What a helical tryptophan asks of a nanobody

A tryptophan stands out on one face of the DUF4248 domain-containing protein from Aquimarina, a broad aromatic surface on a helix. Around it lie a tyrosine, a leucine, hydrogen-bonding serine and threonine, and a loop with a glutamate and two prolines. The binder is a nanobody whose three CDR loops, plus a little framework, cover this patch. Every structure and every outcome here is a model's prediction, and laboratory experiments might disagree.

Target sequence: MSGTIGKTNKRYKAVSKTVLHQAYQCSPYTFRQWIKKINRKLGSYSGGLYTPKQVKIIIDHLGEPPLLEDVIYQSKY
Starting nanobody: QVQLQESGGGLVQAGGSLRLSCAASGSITSIHIVGWYRQAPGKQREFVAISRDDTSDYAGSVKGRFTISRDNAKNTVYLQMNSLEPEDTAVYYCNVNTRSGSYWGQGTQVTVSA

Predicted complex (target, then binder):
Amino acid sequence: MSGTIGKTNKRYKAVSKTVLHQAYQCSPYTFRQWIKKINRKLGSYSGGLYTPKQVKIIIDHLGEPPLLEDVIYQSKY
Amino acid sequence: QVQLQESGGGLVQAGGSLRLSCAASGSITSIHIVGWYRQAPGKQREFVAISRDDTSDYAGSVKGRFTISRDNAKNTVYLQMNSLEPEDTAVYYCNVNTRSGSYWGQGTQVTVSA
């Protein structure tokens, strides 16, 4: 099995738009502009959360947010 | 792996201007998110400015006074700081975010005297 030494495996959380744009340290308006080109790929925003799949699509497009720990499950031990 | 080195900090009087530079060891492209953060003594690191492509966003306390920019040909990120105030005194950190990770510089000290 091949993996990155010294790095936790990343499992994305379901997070609100607010949590996500705060992880990117930008306003809701700026965030909307950054994801505009992938809106079709994202589909609908329902239940007040992006799903883990939608979060991954955003990160694949934008890169990792500065506050990545706010959008991933981390090993507690 | 991207290594970042900030420069351009120093001592400046209130009302003055300063331009910070952040040189990256690897290529910076328009799709990379670049940012500036600062940390004053005894405080948590706080957001200053962030930019991707042709958009940018700023902390409210610096909006209108600070401008983030980049020169991708030089792999360099800039922070133009105008109308400096004593509360802008801090160590300023450059940040670059890619699909492979988030990278930070070691910081440059900015001191604004009254």

Residues are numbered sequentially along each chain, not by an antibody scheme. Each round modifies the template, the best design so far.

Rate D57E: helps, hurts, or neutral? Asp57, in the binder's CDR2, hydrogen-bonds to the target's Ser27 and Thr30 and to the backbone of Ser27. Hurts, by prediction, and the template stays. The model finds no dependable placement for Glu57. The charge is unchanged, so the extra length is the likelier problem.

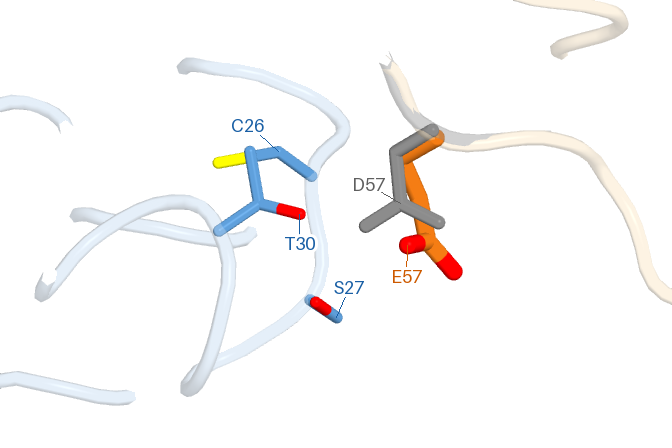
D57E laid onto the earlier design's pose, with the old side chain in gray, the new one in orange and the target's Cys26, Ser27 and Thr30 in blue. Here and below, any dashes link polar atoms that lie close in one sampled model; the text goes by what most predictions agree on, which may be fewer bonds.

Suppose we need a binder at least as good as the template. Does the R52E variant clear that bar? Arg52, also in CDR2, lies against the target's Trp34 and Leu62. No, it is predicted to fall far short, and Arg52 stays. Glu52 has no reliable modelled position. It is shorter than arginine and reverses the charge, which probably costs cover over those two residues.

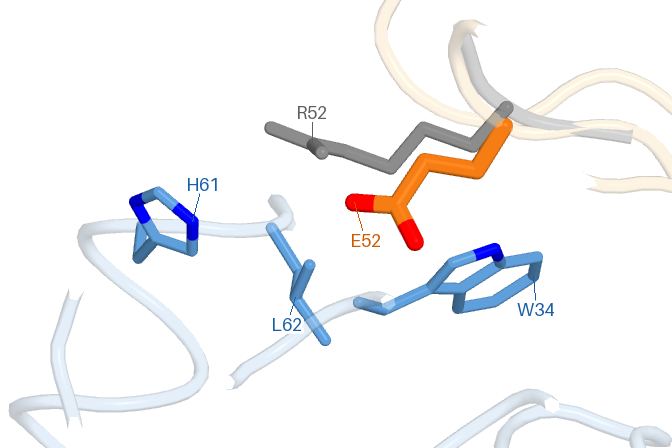
R52E laid onto the earlier design's pose, near the target's Trp34, His61 and Leu62.

Does combining I50M, D57T, T98S and R99L strengthen the binding? In the template, CDR2's Ile50 rests on the target's Gln25 and Trp34, and Asp57 makes its Ser27 and Thr30 bonds. In CDR3, Thr98 pairs backbone to backbone with Glu64, and Arg99 hydrogen-bonds to the backbone of Asp60. No, predicted binding gets much weaker, and none of the four is kept. The new side chains cannot be placed with confidence. Losing charge at both 57 and 99 may contribute, but the round cannot divide the blame.

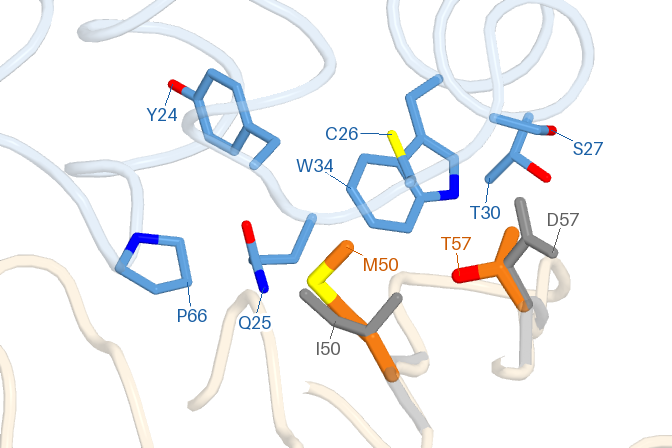
I50M and D57T laid onto the earlier design's pose, around the target's Tyr24, Gln25, Cys26, Ser27, Thr30, Trp34 and Pro66.

Will I31F, S51I, D57Q and R99N together let the binder engage the target more strongly? Ile31 in CDR1 only grazes the target's Leu62, and Ser51 in CDR2 only grazes Trp34. Asp57 and Arg99 hold the polar contacts already described. No, less strongly, the model predicts, so the template is unchanged. None of the replacements settles into a trustworthy position. Glutamine and asparagine can still hydrogen-bond but carry no charge, a plausible though unisolated cause.

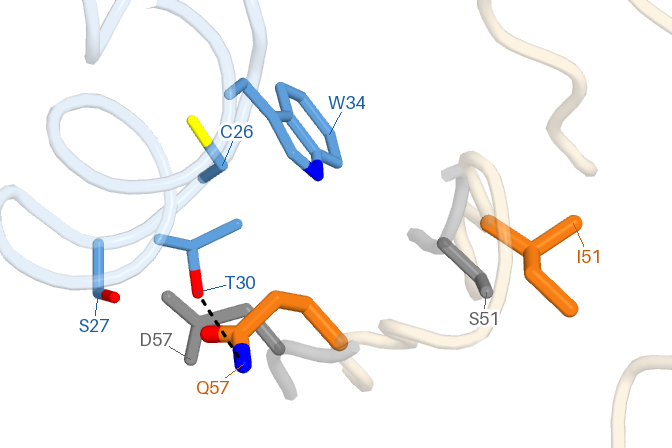
D57Q and S51I, with the target's Cys26, Ser27, Thr30 and Trp34.

Does T29S make this a weaker binder of the target? Thr29 is in CDR1 and has no steady contact with the target. No, predicted binding is about unchanged, and the template keeps its threonine. Ser29 has no steady contact either, which fits a small change away from the interface.

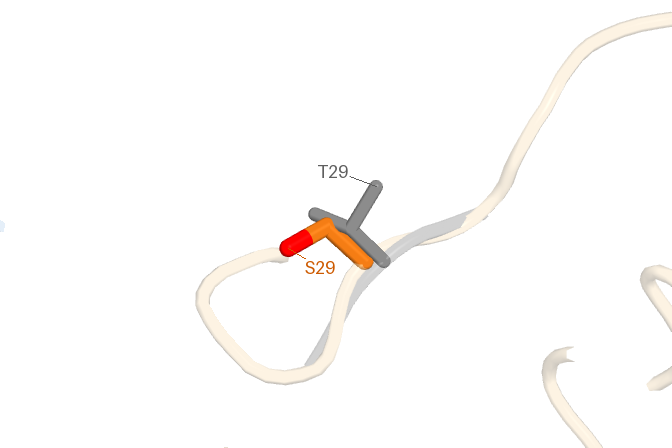
T29S, with no target residue close enough to be drawn.

Rate T55I: helps, hurts, or neutral? Thr55, in CDR2, hydrogen-bonds to the target's Trp34. Helps, according to the prediction, and Ile55 joins the template. It now packs against the target's Gln33 and Trp34, while Arg52 gains a backbone hydrogen bond to Trp34 and Asn97 moves against Glu64. A greasy side chain probably suits the tryptophan better than a small polar one.

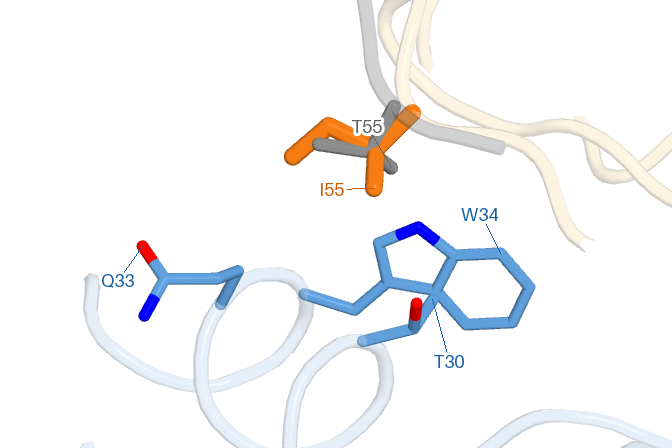
T55I, beside the target's Thr30, Gln33 and Trp34.

We again want a binder no worse than the template. Does the H32K variant qualify? His32, in CDR1, makes no steady contact with the target. Yes, and it is predicted to surpass the template, so Lys32 is carried forward. The lysine hydrogen-bonds to the backbone of the target's His61 and lies along His61, Leu62 and Gly63. Its longer, flexible chain likely provides the reach. Arg52 also gains a bond to the backbone of Leu62, although Ile33 gives up its contact with Trp34.

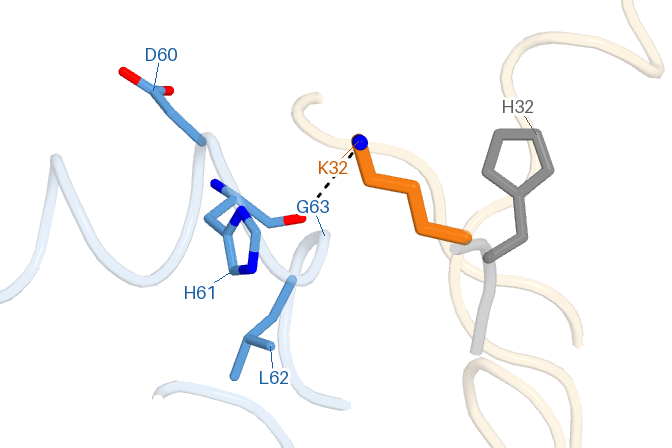
H32K, near the target's Asp60, His61, Leu62 and Gly63.

Does N97A strengthen the binding? Asn97, in CDR3, packs on the target's Glu64. No, predicted binding gets much weaker, and the asparagine stays. Ala97 merely skims Leu62, Gly63 and Glu64. Lys32 loses its bond to His61's backbone and its contact with Gly63, and Ile50 leaves Gln25. Alanine is probably too small and too plain to hold this spot.

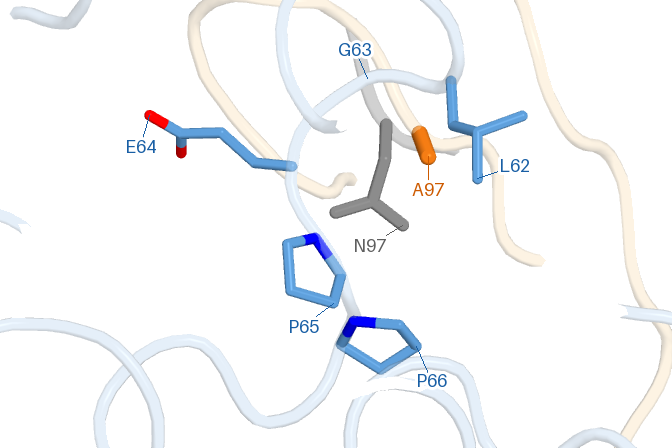
N97A, around the target's Leu62, Gly63, Glu64, Pro65 and Pro66.

Will S51I, R52S, S56N and N97E, made together, let the binder engage the target more strongly? Arg52 now covers the target's Trp34, His61 and Leu62 and hydrogen-bonds to the backbones of the last two, besides its own backbone bond to Trp34. Asn97 packs on Glu64, while Ser51 and Ser56 make only glancing contact with Trp34 and Thr30. No, far less strongly by prediction, and all four are dropped. No new side chain has a confident position. R52S gives up a large side chain and N97E sets a negative charge near Glu64; either could hurt.

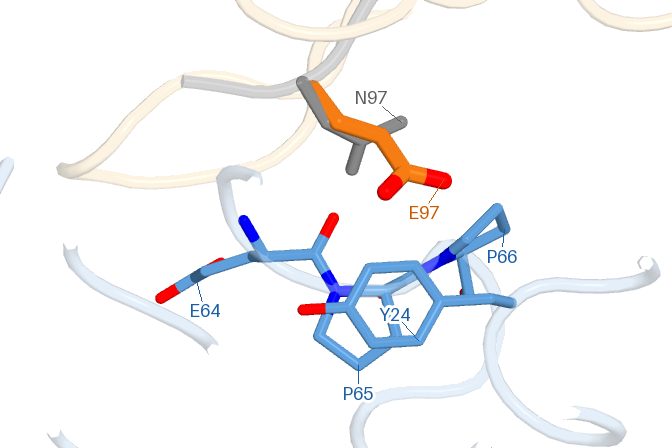
N97E laid onto the earlier design's pose, near the target's Tyr24, Glu64, Pro65 and Pro66.

Does the set I33V, R52Y, D57E and S100L make this a weaker binder? Ile33 in CDR1 packs on the target's Tyr24 and Leu62, Arg52 and Asp57 keep their contacts, and CDR3's Ser100 makes a backbone hydrogen bond to Lys10. No, a stronger one, the model predicts, and all four are carried forward. Tyr52 still covers Trp34, His61 and Leu62, and Val33 pairs backbone to backbone with Leu62. Glu57 keeps the bonds to Ser27 and Thr30, while Leu100 only brushes Lys10 and Glu64. An aromatic ring at 52 is a likely asset, but D57E hurt when alone, so the gain belongs to the set.

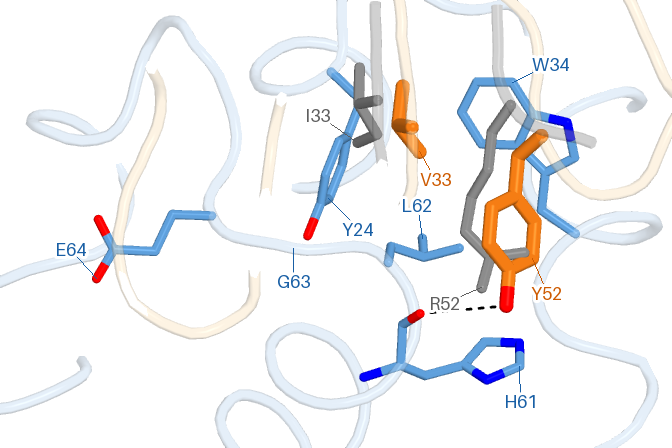
R52Y and I33V, with the target's Tyr24, Trp34, His61, Leu62, Gly63 and Glu64.

Rate K32M, E57V, T98Q and S102Y as a group: helps, hurts, or neutral? Lys32 lies on the target's His61, Leu62 and Gly63, and Glu57 bonds to Ser27 and Thr30. Thr98 has its backbone pairing with Glu64, and Ser102, also in CDR3, packs on that same glutamate. Hurts, and badly, in the prediction; the template stands. None of the new residues has a dependable pose. Valine's side chain cannot hydrogen-bond to Ser27 or Thr30, which may be part of the loss.

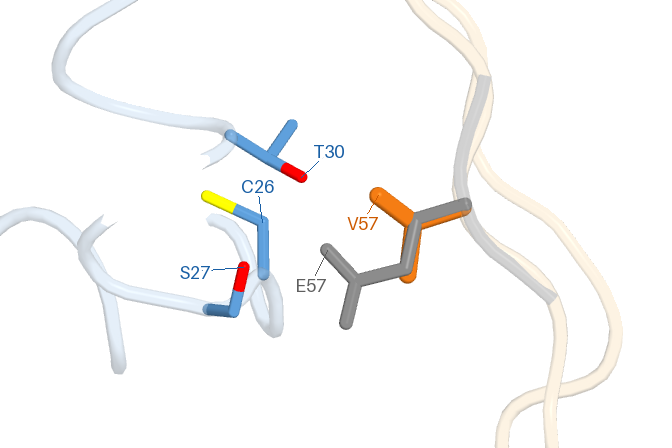
E57V laid onto the earlier design's pose, by the target's Cys26, Ser27 and Thr30.

The bar is still a binder at least as good as the template. Does the variant with I50V, S51D, N95T and T98F clear it? Ile50 packs on the target's Cys26 and Trp34, Ser51 skims Trp34, CDR3's Asn95 skims Pro66, and Thr98 keeps its backbone pairing with Glu64. No, it is predicted to fall short, and nothing is kept. Thr95 now packs on Pro66 and Phe98 preserves the pairing, but the smaller Val50 loses Cys26. Arg99 also ends up near the target's Lys56, where like charges may repel.

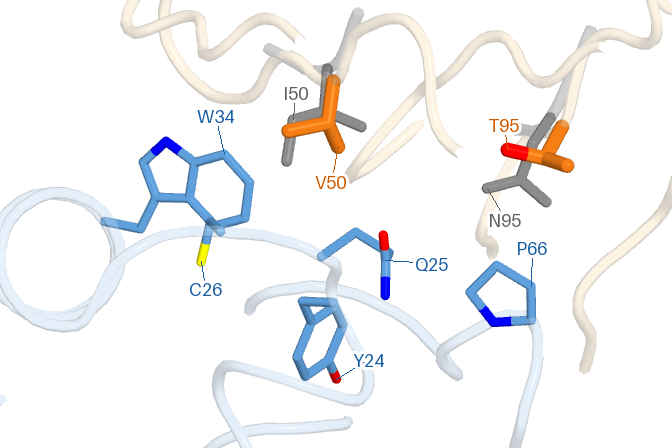
I50V and N95T, around the target's Tyr24, Gln25, Cys26, Trp34 and Pro66.

Does the combination V33I, Y52W, D53G and E57D strengthen the binding? Val33 packs on the target's Tyr24, Trp34 and Leu62, and Tyr52 on Trp34, His61 and Leu62 with added hydrogen bonds. CDR2's Asp53 forms a salt bridge with Lys37, and Glu57 bonds to Ser27 and Thr30. Yes, it is predicted to strengthen binding, and all four join the template, returning 33 and 57 to their original residues. Trp52 gives up hydrogen bonds but keeps its packing, and Asp57 keeps its bonds. Gly53 touches nothing steadily, so the salt bridge is lost. The larger aromatic surface at 52 may outweigh that, though the round does not isolate it.

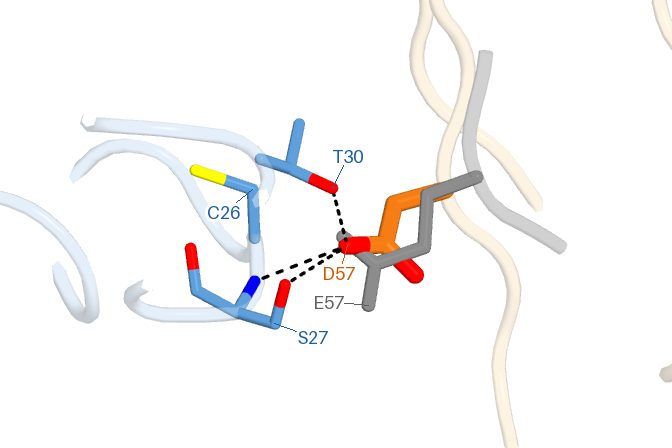
E57D, with the target's Cys26, Ser27 and Thr30.

Will T98L let the binder engage the target more strongly? Thr98 meets the target through its backbone pairing with Glu64. No, far less strongly by prediction, so threonine stays. Leu98 retains that pairing, but Lys32 loses both its hydrogen bond and its packing at His61. The harm may come through that disturbance, since the leucine itself shows no lost contact.

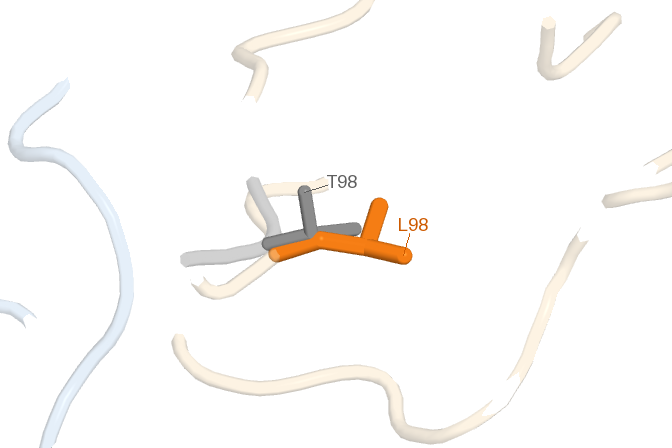
T98L, with no target residue close enough to be drawn.

Does T98N make this a weaker binder of the target? The same Thr98 pairing with Glu64 is at stake. Yes, weaker, the model predicts, and the template is unchanged. Asn98 keeps the pairing and no other contact shifts, so the contacts leave this result unexplained.

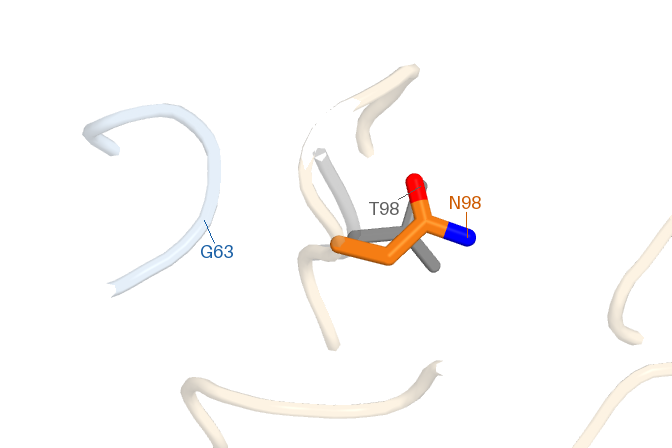
T98N, near the target's Gly63.

Rate Y103N: helps, hurts, or neutral? Tyr103, late in CDR3, has no steady contact with the target. Hurts, by a wide predicted margin, and the tyrosine stays. Asn103 has no steady contact either. Ile33 loses its packing on Leu62 while gaining a backbone pairing there, which hardly accounts for so large a drop. Tyr103 may matter to the binder's own shape, but that is a guess.

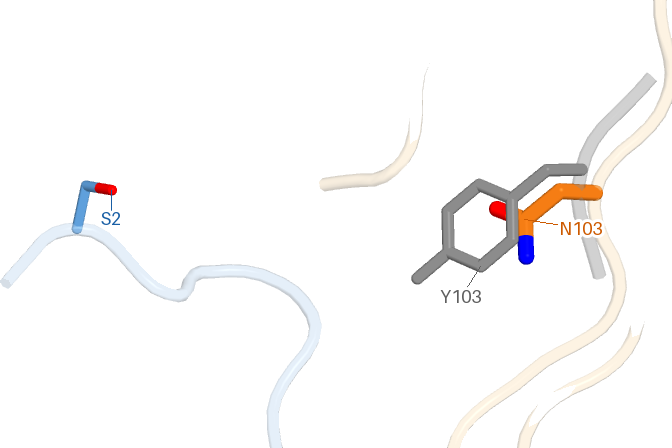
Y103N, near the target's Ser2.

Is the L100T variant at least as good as the template? Leu100, in CDR3, lightly brushes the target's Ile5, Gly6, Lys10 and Glu64. Yes, it is predicted to match it, without improving on it, so Leu100 stays. Thr100 makes a backbone hydrogen bond to Lys10. With such light side-chain contact, little seems to depend on which of the two is present.

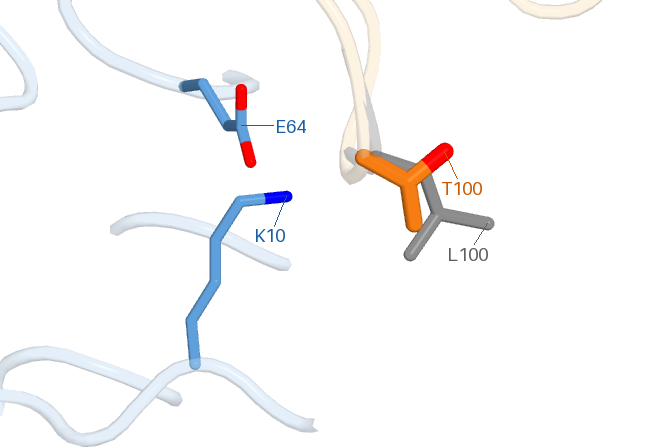
L100T, beside the target's Lys10 and Glu64.

Does the group I50L, L100H, G101S and Y103K strengthen the binding? Ile50 packs on the target's Gln25, Trp34 and Pro66. Leu100 and Gly101 touch the target only lightly, and Tyr103 not steadily at all. No, predicted binding gets much weaker, and the template survives. Leu50 trades Pro66 for Cys26, His100 and Ser101 gain backbone bonds to Lys10 and Glu64, and Lys32 loses its bond to His61's backbone. Y103K may weigh heavily, as Y103N did alone, but four changes came together.

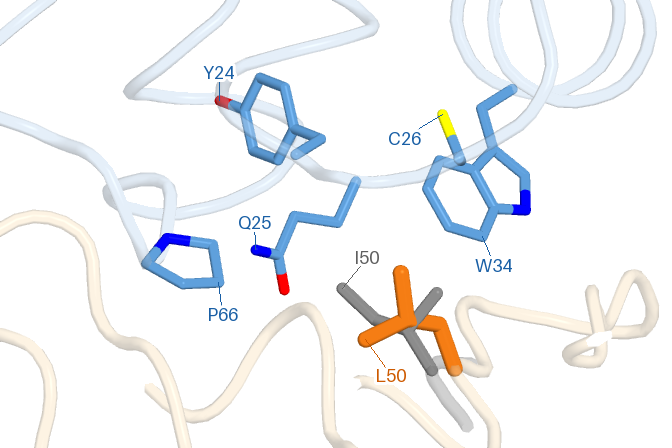
I50L, around the target's Tyr24, Gln25, Cys26, Trp34 and Pro66.

The overall best is the design formed by V33I, Y52W, D53G and E57D. It differs from the start by H32K, R52W, D53G, T55I and S100L, and is predicted to bind far better.

Final nanobody: QVQLQESGGGLVQAGGSLRLSCAASGSITSIKIVGWYRQAPGKQREFVAISWGDISDYAGSVKGRFTISRDNAKNTVYLQMNSLEPEDTAVYYCNVNTRLGSYWGQGTQVTVSA

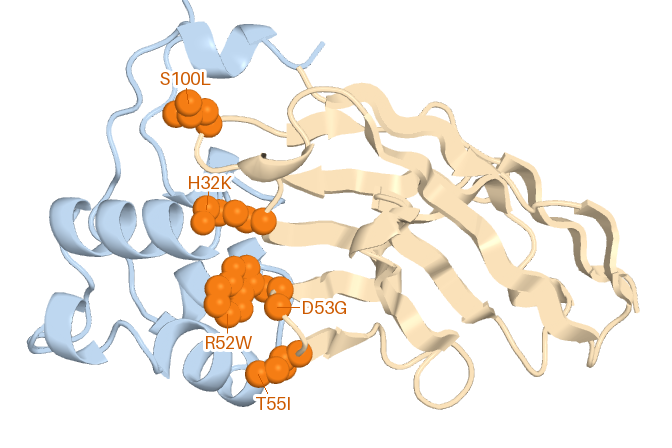
The whole final complex, with the target in pale blue, the binder in pale orange and the side chains that differ from the start as orange spheres.

What does this target want from a binder? The predictions favor large, greasy or aromatic cover over the target's Trp34: isoleucine at 55, and an aromatic at 52, where tryptophan also spans His61 and Leu62. Isoleucine at 50 and 33 completes that surface, though valine at 33 also appeared in an improved set.

Around it, polar groups need precise partners. Position 57 wants an acid for Ser27 and Thr30; aspartate is the safer choice, since glutamate hurt alone but was tolerated within a better set. Lysine at 32 suits the backbone around His61. Arginine at 99 forms a salt bridge with Asp60 in the final model, and both sets that replaced it did worse.

In CDR3, the predictions favor keeping Asn97 beside Glu64 and leaving Thr98 and Tyr103 alone, even where contacts do not explain why. Avoid a negative charge at 52, alanine at 97, and uncharged replacements at 57. Positions 29 and 100 look more forgiving, at least for the small changes tried singly.